# Reading a nanobody interface, replacement by replacement

The target is a DUF6287 domain-containing protein from Streptococcus canis.

Target sequence: MDLESIKQGNFSSISGTWRRARDGSTLVFDNQGLTDQSLELSISIVDGNVIGSLKQNDSMTGGSIVVFLPAGVSHPYATNEAPDKSDQTKERIWSGNGIAYDDSDFYYKVGN

Starting nanobody, numbered sequentially along its chain: EVQLVESGGGLVQAGGSLRLSCVASGIIFKDDLMAWYRQPPGNERDWVATILADFTFYADSVKGRFTVSRDNAKNTLYLQMNSLEPEDTATYYCWDNKRNIWGQGTLVTVSS

The predicted pose of the binder on its target:
């Protein structure tokens, strides 16, 4: 996972399918971003972290925060009271709006 | 020394509007992940809205009616609540993720 490339709109380092156990949903990336054209992903840098906003197209409200997490990097918004319970030895993508950081809340790359 | 103080709650008729404020002291919360939660009488605290930098996110129950914003110059988080319903009756809390601190709450009562 190459955060500098993602900042610049190159998603090659995360290309493939990512699955979240909580709901079985998937995110599929190619080198240009999400392949599902019904989704809109916007990227920003917040306190040195690569943070995204994920929304359905044509949505006036709603969506979720997306965080791209290299192996060995804890969720920047986790706390002692709501710790990052994911497998931090792996690359993960997190998406949500609250303080839920259970392993099932994270996307892990599947297949390749 | 570090505090979040909510204000702007009160009694309002259904269909009315209120603007809640959350003033931070002892910290600068620019770009922090901050949120509004509410606790209806006799119930658990529910998520309402989140702001992270310029990204905003809302619970389904408040989408299109509530707007979260912040004024970094005044170190203040806002919740604009429109089209209020009796089900919006709750104590409203602001929360700063980075420090895991809560305000004391401000009571909103919506009469039918």
């Amino acid at each position: 996972m190459d955060l500098e490339s993602i900042k610049q709109g190159n998603f090659s380092s995360i290309s493939g399918t990512w699955r979240r156990a909580r709901d079985g949903s998937t995110l599929v990336f190619d080198n240009q971003g999400l392949t599902d054209q019904s989704l809109e992903l916007s990227i920003s840098i917040v306190d040195g972290n690569v943070i995204g906003s994920l929304k359905q197209n044509d949505s006036m409200t709603g969506g979720s925060i997306v965080v791209f997490l290299p192996a060995g990097v804890s969720h920047p918004y986790a706390t002692n009271e709501a710790p990052d319970k994911s497998d931090q030895t792996k690359e993960r993508i997190w998406s949500g709006n609250g303080i839920a950081y259970d392993d099932s809340d994270f996307y892990y790359k599947v297949g390749n | 020394e570090v505090q979040l103080v909510e204000s702007g709650g009160g009694l309002v008729q259904a269909g009315g509007s209120l603007r809640l404020s959350c003033v931070a002291s002892g910290i600068i919360f620019k770009d922090d992940l901050m949120a509004w939660y509410r606790q209806p009488p006799g119930n658990e605290r529910d998520w309402v809205a989140t702001i992270l930098a310029d990204f905003t996110f809302y619970a389904d129950s408040v989408k299109g009616r509530f707007t979260v914003s912040r004024d970094n110059a005044k170190n203040t988080l806002y919740l604009q609540m429109n089209s209020l319903e009796p089900e919006d009756t709750a104590t409203y809390y602001c929360w700063d993720n980075k420090r895991n601190i809560w305000g004391q709450g401000t009571l909103v009562t919506v009469s039918s």

Every structure here is a model, and every effect on binding is computed from those models rather than measured.

## The CDR loops around target Tyr77

Binder Leu52, in CDR2, rests against target Ile65 and Tyr77, while Trp95, in CDR3, meets target Ile99. Is p.Leu52Tyr + p.Trp95Val bad news for binding? Yes, predicted binding suffers. No reliable pose emerges, so crowding at 52 and lost coverage at 95 are only guesses. The starting design remains the incumbent, the best so far.

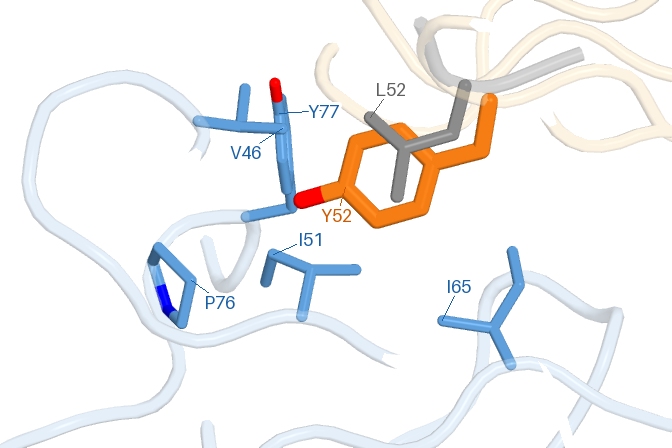
Binder p.Leu52Tyr near target Ile65 and Tyr77, with the old side chain gray, the new one orange and target residues blue. These views use one predicted model apiece and draw its polar contacts as dashes; the text counts only contacts that most of the models share.

Binder Asn100, in CDR3, hydrogen-bonds to target Glu81. What happens if we introduce p.Asn100Lys? Predicted binding decreases. The lysine lies against target Thr79 instead, and binder Asn97 loses its hydrogen bond to the target Tyr77 backbone. The new contact probably fails to repay those polar losses in this setting.

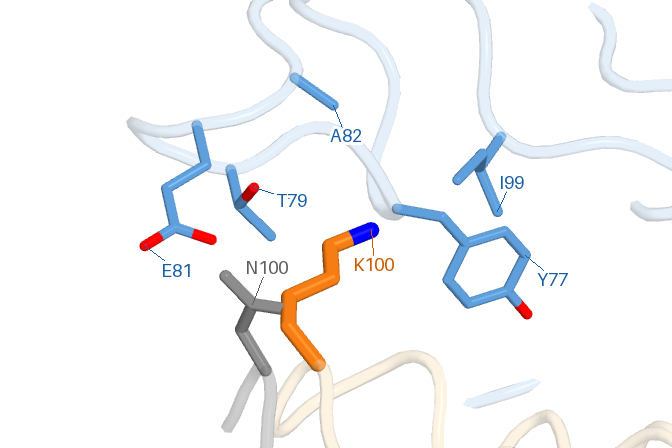
Binder p.Asn100Lys near target Thr79 and Glu81.

Binder Leu33, in CDR1, touches target Ile65 and Tyr77; binder Asn97, in CDR3, leans on that tyrosine and bonds to its backbone. Does p.Leu33Tyr + p.Asn97Gly undermine what the incumbent does well? No, it is predicted to build on it, and this variant becomes the incumbent. Tyr33 keeps the leucine's contacts and hydrogen-bonds to the backbone of target Asn97 and Gly98, while binder Gly97 only grazes target Tyr77. Glycine may make room for the ring, though their contributions cannot be separated.

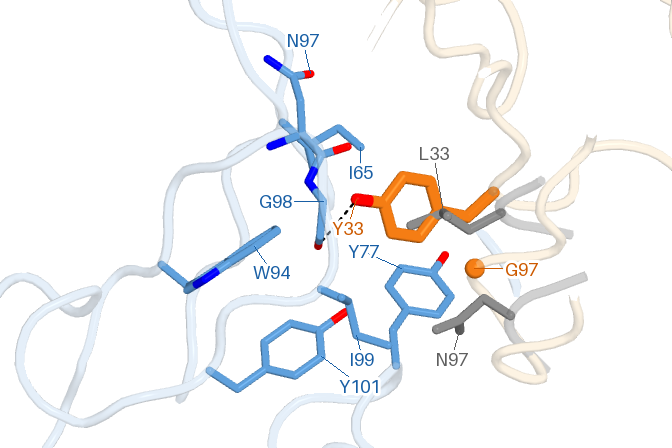
Binder p.Leu33Tyr + p.Asn97Gly near target Ile65, Tyr77, Asn97 and Gly98.

## The target's strands and neighboring loops

Binder Phe55, in CDR2, covers target Ser42, Ser44, Gly52 and Ser53. Would the nanobody bind better or worse after p.Phe55Thr? Much worse, the model predicts. Threonine merely brushes target Ser53. These small strand residues likely offer a flat surface that a ring can cover and a short side chain cannot.

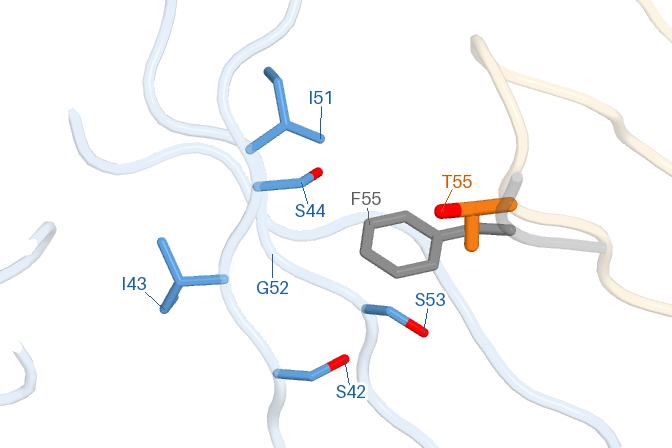
Binder p.Phe55Thr near target Ser42, Ser44, Gly52 and Ser53.

Binder Ile28, in CDR1, has no lasting target contact; Thr56, in CDR2, bonds through its backbone to target Lys55; and Asn100 now touches target Thr79 and Ile99. What does p.Ile28Thr + p.Thr56Lys + p.Asn100Lys do to affinity? It raises predicted affinity, and the variant becomes the incumbent.

Binder Thr28 and Lys56 make no steady contact, but Lys100 lies along target Tyr77 and Thr79 and hydrogen-bonds to the backbone of Pro76 and Ala78. Binder Lys98 reaches target Asp47, although Tyr33 loses its hydrogen bonds. The earlier glycine may let Lys100 settle differently this time, but this variant cannot assign credit.

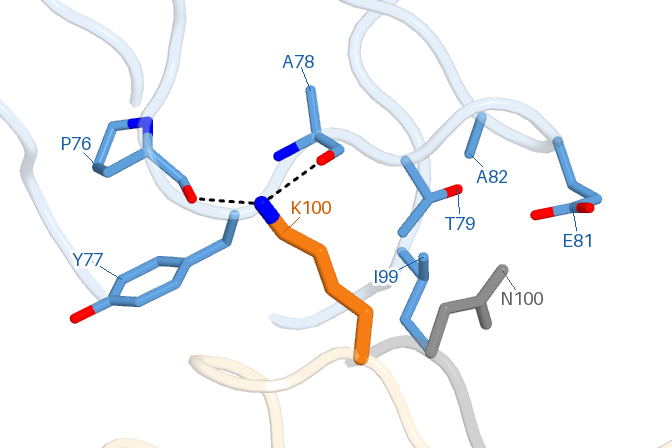
Binder p.Asn100Lys near target Pro76, Tyr77, Ala78 and Thr79.

Binder Phe57, in CDR2, sits on target Ser53, Gly63, Ser64 and Ile65, and Trp95 meets target Thr79 and Ile99. Is it true that p.Phe57Tyr + p.Trp95Phe would leave binding unaffected? No, predicted binding drops sharply, with no trustworthy pose. Both positions stay aromatic, so the added hydroxyl or the smaller ring may matter more than it appears.

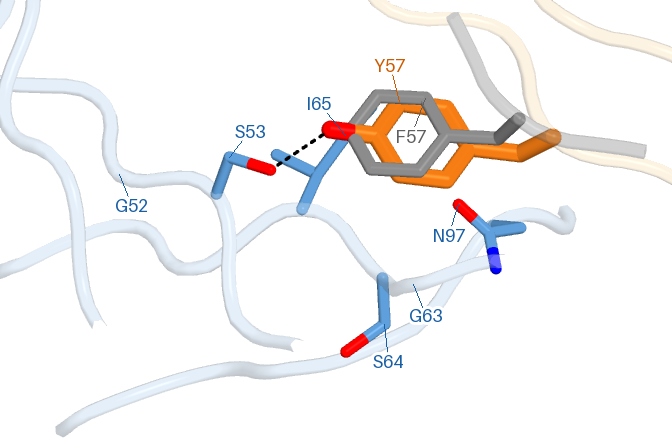
Binder p.Phe57Tyr near target Ser53, Gly63, Ser64 and Ile65.

Binder Tyr33 touches target Ile65 and Tyr77, Phe55 covers the target strands, and Gly97 skims target Tyr77. Is p.Tyr33Arg + p.Phe55Leu + p.Gly97Thr bad news? Yes, predicted binding suffers badly. The model finds no dependable arrangement; removing both rings while adding bulk at 97 offers several possible causes.

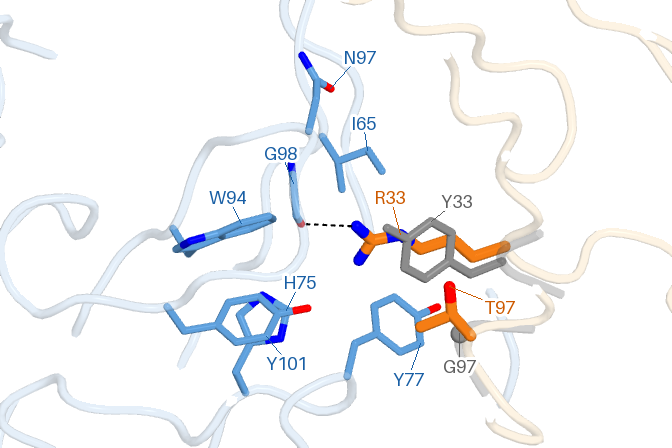
Binder p.Tyr33Arg + p.Gly97Thr near target Ile65 and Tyr77.

Binder Phe55 spans target Ser42 to Ser44, Gly52 and Ser53, while Lys100 grips the target loop from Pro76 to Thr79. What happens with p.Phe55Trp + p.Lys100Asp? Predicted binding decreases steeply. Tryptophan keeps the strand contacts and adds target Ile51. Aspartate hydrogen-bonds to target Thr79, but gives up the backbone bonds and sits near target Glu81. Repulsion between those negative charges is a plausible cause, though the tryptophan may contribute.

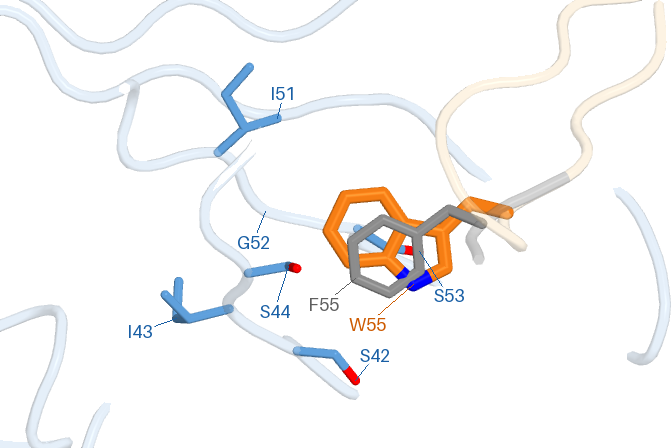
Binder p.Phe55Trp near target Ser42, Ser44, Ile51 and Ser53.

Binder Leu52 now nestles among target Val46, Ile51 and Ile65, with Gly97 at the edge of target Tyr77. Does p.Leu52Asp + p.Gly97Ala undermine the incumbent? Yes, severely in the prediction, and no convincing pose results. Burying a charge among greasy side chains is usually costly, although the alanine could also interfere.

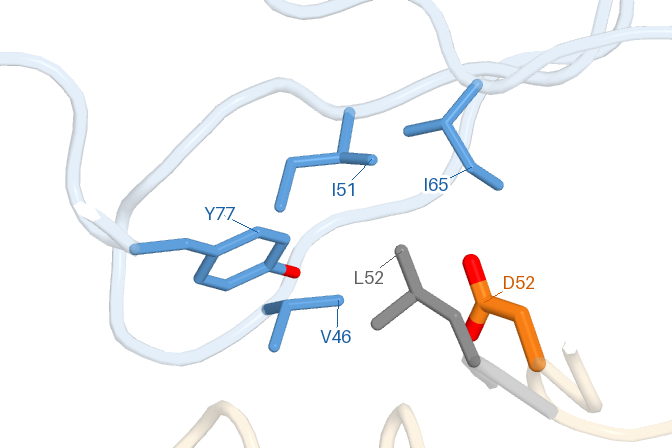
Binder p.Leu52Asp near target Val46, Ile51 and Ile65.

Binder Phe55 lies across the target strands, Gly97 grazes target Tyr77, and Lys98, in CDR3, forms a salt bridge with target Asp47. Is binding better or worse after p.Phe55Gln + p.Gly97Met + p.Lys98Thr? It is expected to be far worse. Without a credible pose, the lost ring, added bulk and missing positive charge all remain suspects.

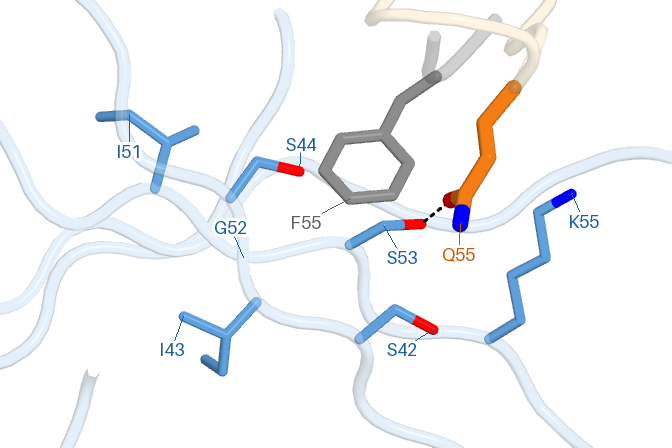
Binder p.Phe55Gln near target Ser42, Ser44, Gly52 and Ser53.

Binder Tyr33 contacts target Ile65 and Tyr77, and Lys100 bonds to the backbone of target Pro76 and Ala78. What does p.Tyr33Val + p.Lys100Met do to affinity? It greatly reduces predicted affinity, leaving the pose uncertain. Methionine has much of lysine's reach but no amine to donate hydrogen bonds, and valine may be too short for its site.

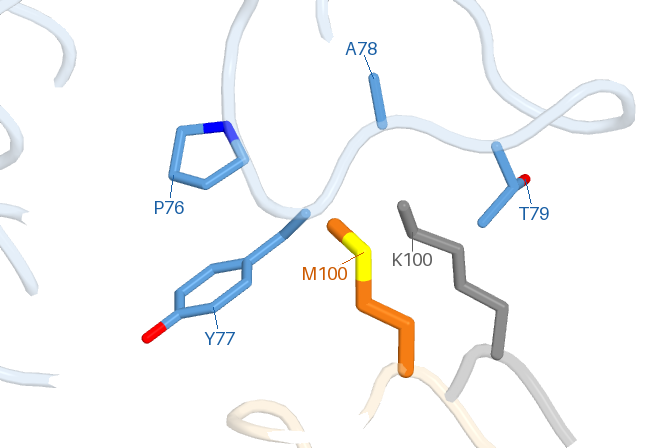
Binder p.Lys100Met near target Pro76, Tyr77, Ala78 and Thr79.

## The rim and center of the interface

Binder Phe29, in CDR1, makes no steady contact with the target. Is it true that p.Phe29Asn would leave binding unaffected? No, predicted binding rises, making this the incumbent. Asn29 also stays clear of the target, but nearby binder Asp31 now touches target Val46. CDR1 may have shifted; direct contacts at 29 do not explain the gain.

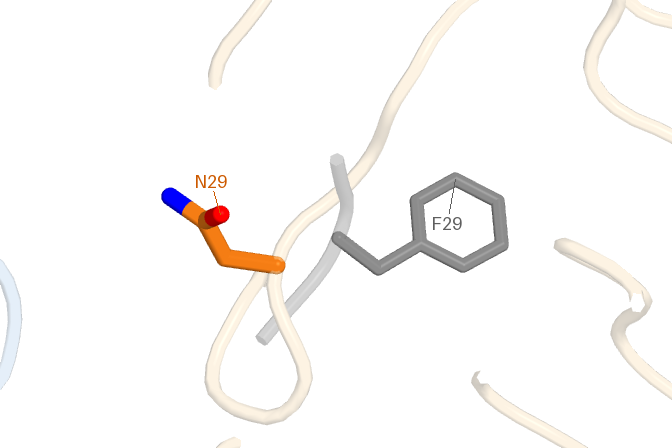
Binder p.Phe29Asn, with no target residue close enough to be drawn.

Binder Leu52 meets target Val46, Ile51, Ile65 and Tyr77, while Phe57 covers target Ser53 and Gly63 to Ile65. Is p.Leu52Tyr + p.Phe57Leu bad news? Yes, predicted binding suffers heavily, and no pose is secure. Both sites may need a particular shape, which trading aliphatic and aromatic side chains would spoil.

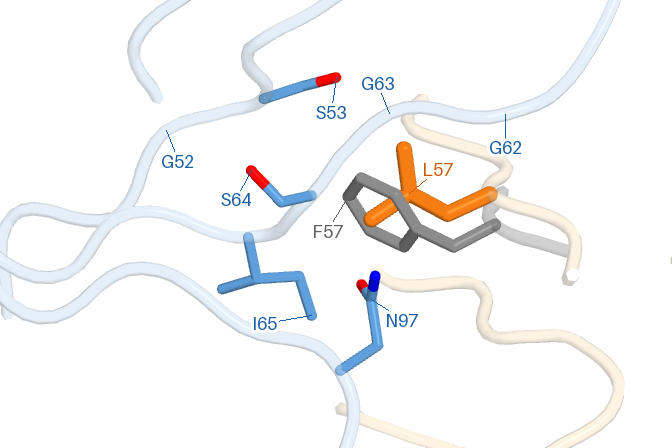
Binder p.Phe57Leu near target Ser53, Gly63, Ser64 and Ile65.

Binder Tyr33 now leans on target Tyr77, and Lys98 pairs with target Asp47. What happens after p.Tyr33Ile + p.Lys98His? Computed binding falls a long way. Isoleucine still reaches target Tyr77, but histidine, usually uncharged, offers Asp47 a hydrogen bond in place of the salt bridge. Binder Trp95 also leaves target Thr79. Weaker charge pairing, the lost ring or both could be responsible.

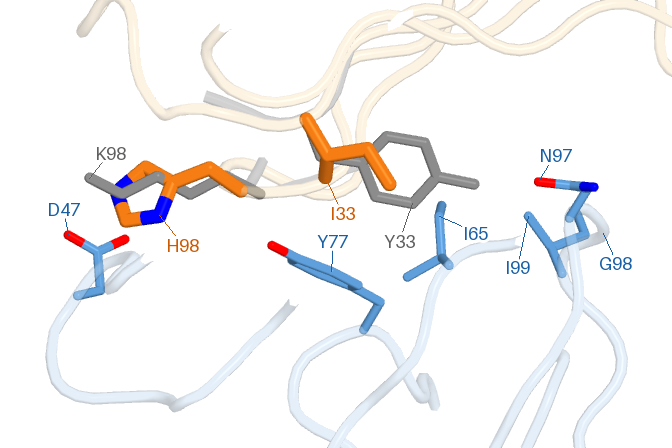
Binder p.Tyr33Ile + p.Lys98His near target Asp47 and Tyr77.

Binder Leu52 occupies the hydrophobic patch around target Ile51 and Ile65. Does p.Leu52Trp undermine the incumbent? Yes, by a wide predicted margin. Tryptophan keeps the old partners, adds target Val67 and hydrogen-bonds to target Tyr77, while binder Trp102 loses target Ile99. The extra contacts do not explain the decline; perhaps the bulky ring strains the fit.

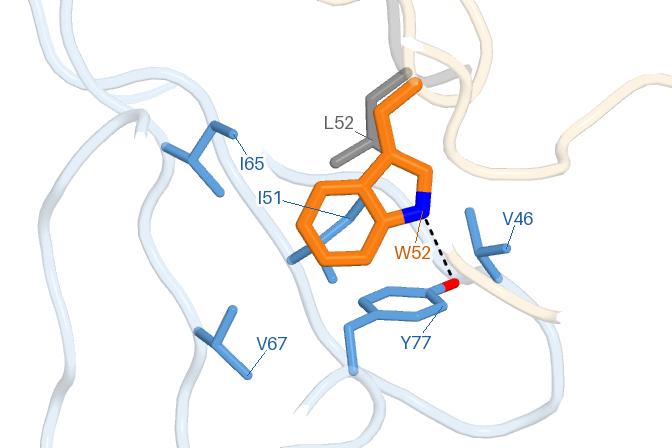
Binder p.Leu52Trp near target Ile51, Ile65, Val67 and Tyr77.

Binder Lys100 runs along target Tyr77 and Thr79 and bonds to the Ala78 backbone. Is binding better or worse after the reversion p.Lys100Asn? Much worse, according to the model. Asparagine touches only target Ile99. Binder Tyr33 regains its hydrogen bonds, but Asp31, Tyr37 and Trp95 lose contacts. Lysine lowered predicted binding in the starting design, so its value apparently depends on the surrounding residues.

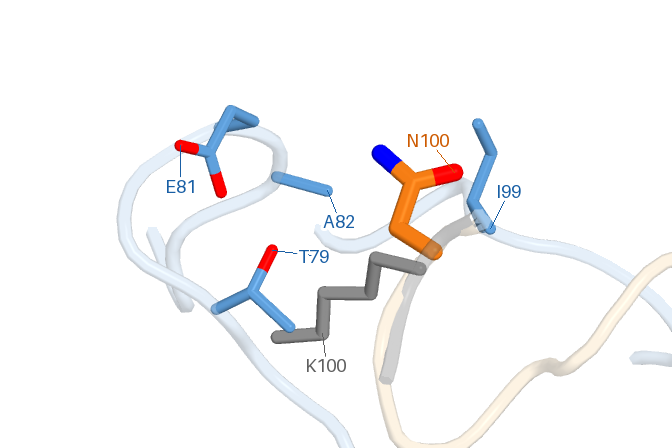
Binder p.Lys100Asn near target Thr79 and Ile99, with the old binder laid onto the new pose.

Binder Thr50, in CDR2, skims target Ile65 and Asn97, while Phe57 rests on target Ser53 and Gly63 to Ile65. What does p.Thr50Val + p.Phe57Gly do to affinity? It reduces predicted affinity sharply. Valine settles against target Ile65, but glycine makes no lasting contact, and binder Phe55 slips off target Ser42 and Ser44. The missing ring may have helped seat its neighbor.

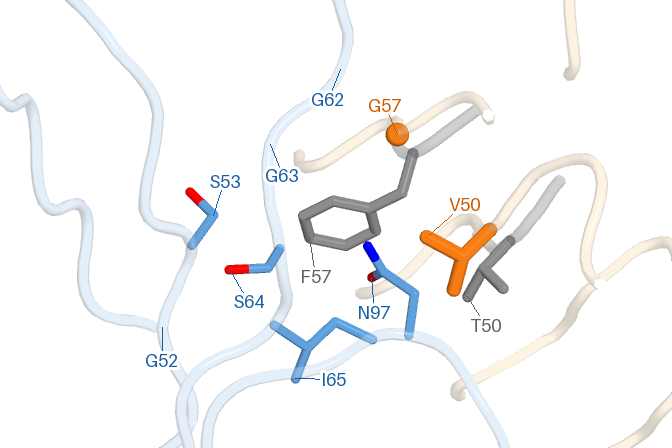
Binder p.Thr50Val + p.Phe57Gly near target Ser53, Gly63 and Ile65.

Binder Gly97 hardly reaches target Tyr77. Is it true that p.Gly97Phe would leave binding unaffected? No, predicted binding drops steeply. The ring contacts target Tyr77 and Ile99, yet binder Asp31 loses target Val46 and Phe55 loses target Gly52. Filling this space may shift the nanobody or cost CDR3 a shape that glycine permits.

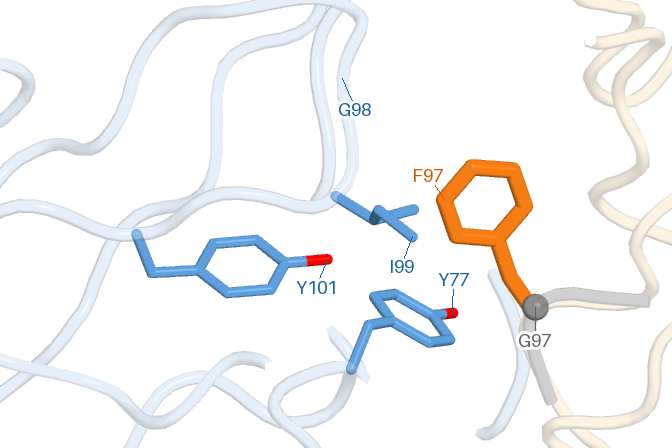
Binder p.Gly97Phe near target Tyr77 and Ile99.

Binder Tyr33 touches target Tyr77, and Tyr58, in CDR2, touches target Thr61. Is p.Tyr33Leu + p.Tyr58Ser bad news? Yes, predicted binding suffers greatly. Leucine meets target Ile65 and Tyr77, and Ser58 makes a backbone-to-backbone hydrogen bond with target Gly62, but binder Trp95 loses target Thr79. The new contacts may not make up for the lost rings, though neither replacement can be singled out.

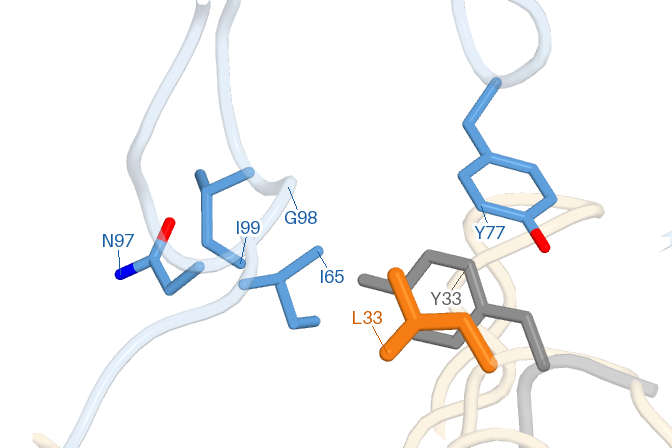
Binder p.Tyr33Leu near target Ile65 and Tyr77.

## What this target wants from a binder

The best design carries p.Ile28Thr + p.Phe29Asn + p.Leu33Tyr + p.Thr56Lys + p.Asn97Gly + p.Asn100Lys. It is predicted to bind far better than the start, with a confidently modelled interface.

Final sequence: EVQLVESGGGLVQAGGSLRLSCVASGITNKDDYMAWYRQPPGNERDWVATILADFKFYADSVKGRFTVSRDNAKNTLYLQMNSLEPEDTATYYCWDGKRKIWGQGTLVTVSS

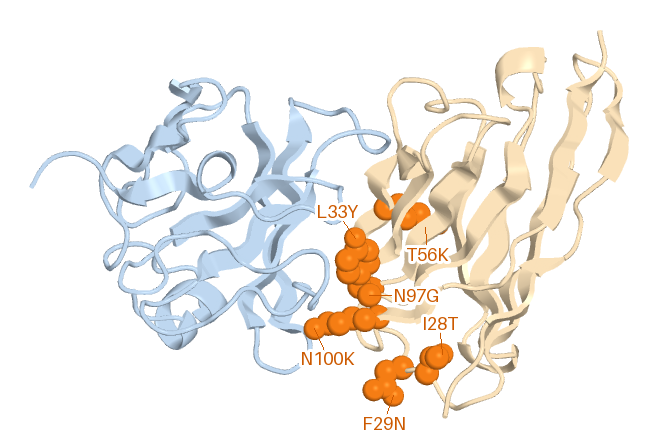
The final complex, with the target pale blue, the binder pale orange and side chains that differ from the start as orange spheres.

The predictions favor a CDR2 with Leu52 in the target's Val46, Ile51, Ile65 and Tyr77 patch, and Phe55 and Phe57 across its small strand and loop residues. In CDR3 they favor Trp95 against target Thr79 and Ile99, glycine at 97, Lys98 paired with target Asp47 and, in this setting, Lys100 reaching the target Ala78 backbone. In CDR1 they favor Tyr33 beside target Tyr77 and asparagine over phenylalanine at 29. Support is most direct at binder positions 29, 52, 55, 97 and 100, which were each changed alone.

The predictions argue against large rings at binder 52 or 97 and a short side chain at 55. Less directly, they discourage charge at 52, an acid at 100 near target Glu81, and losing the lysine at 98 or the rings at 33 and 57. Extra contacts are a poor guide when they disturb the fit elsewhere.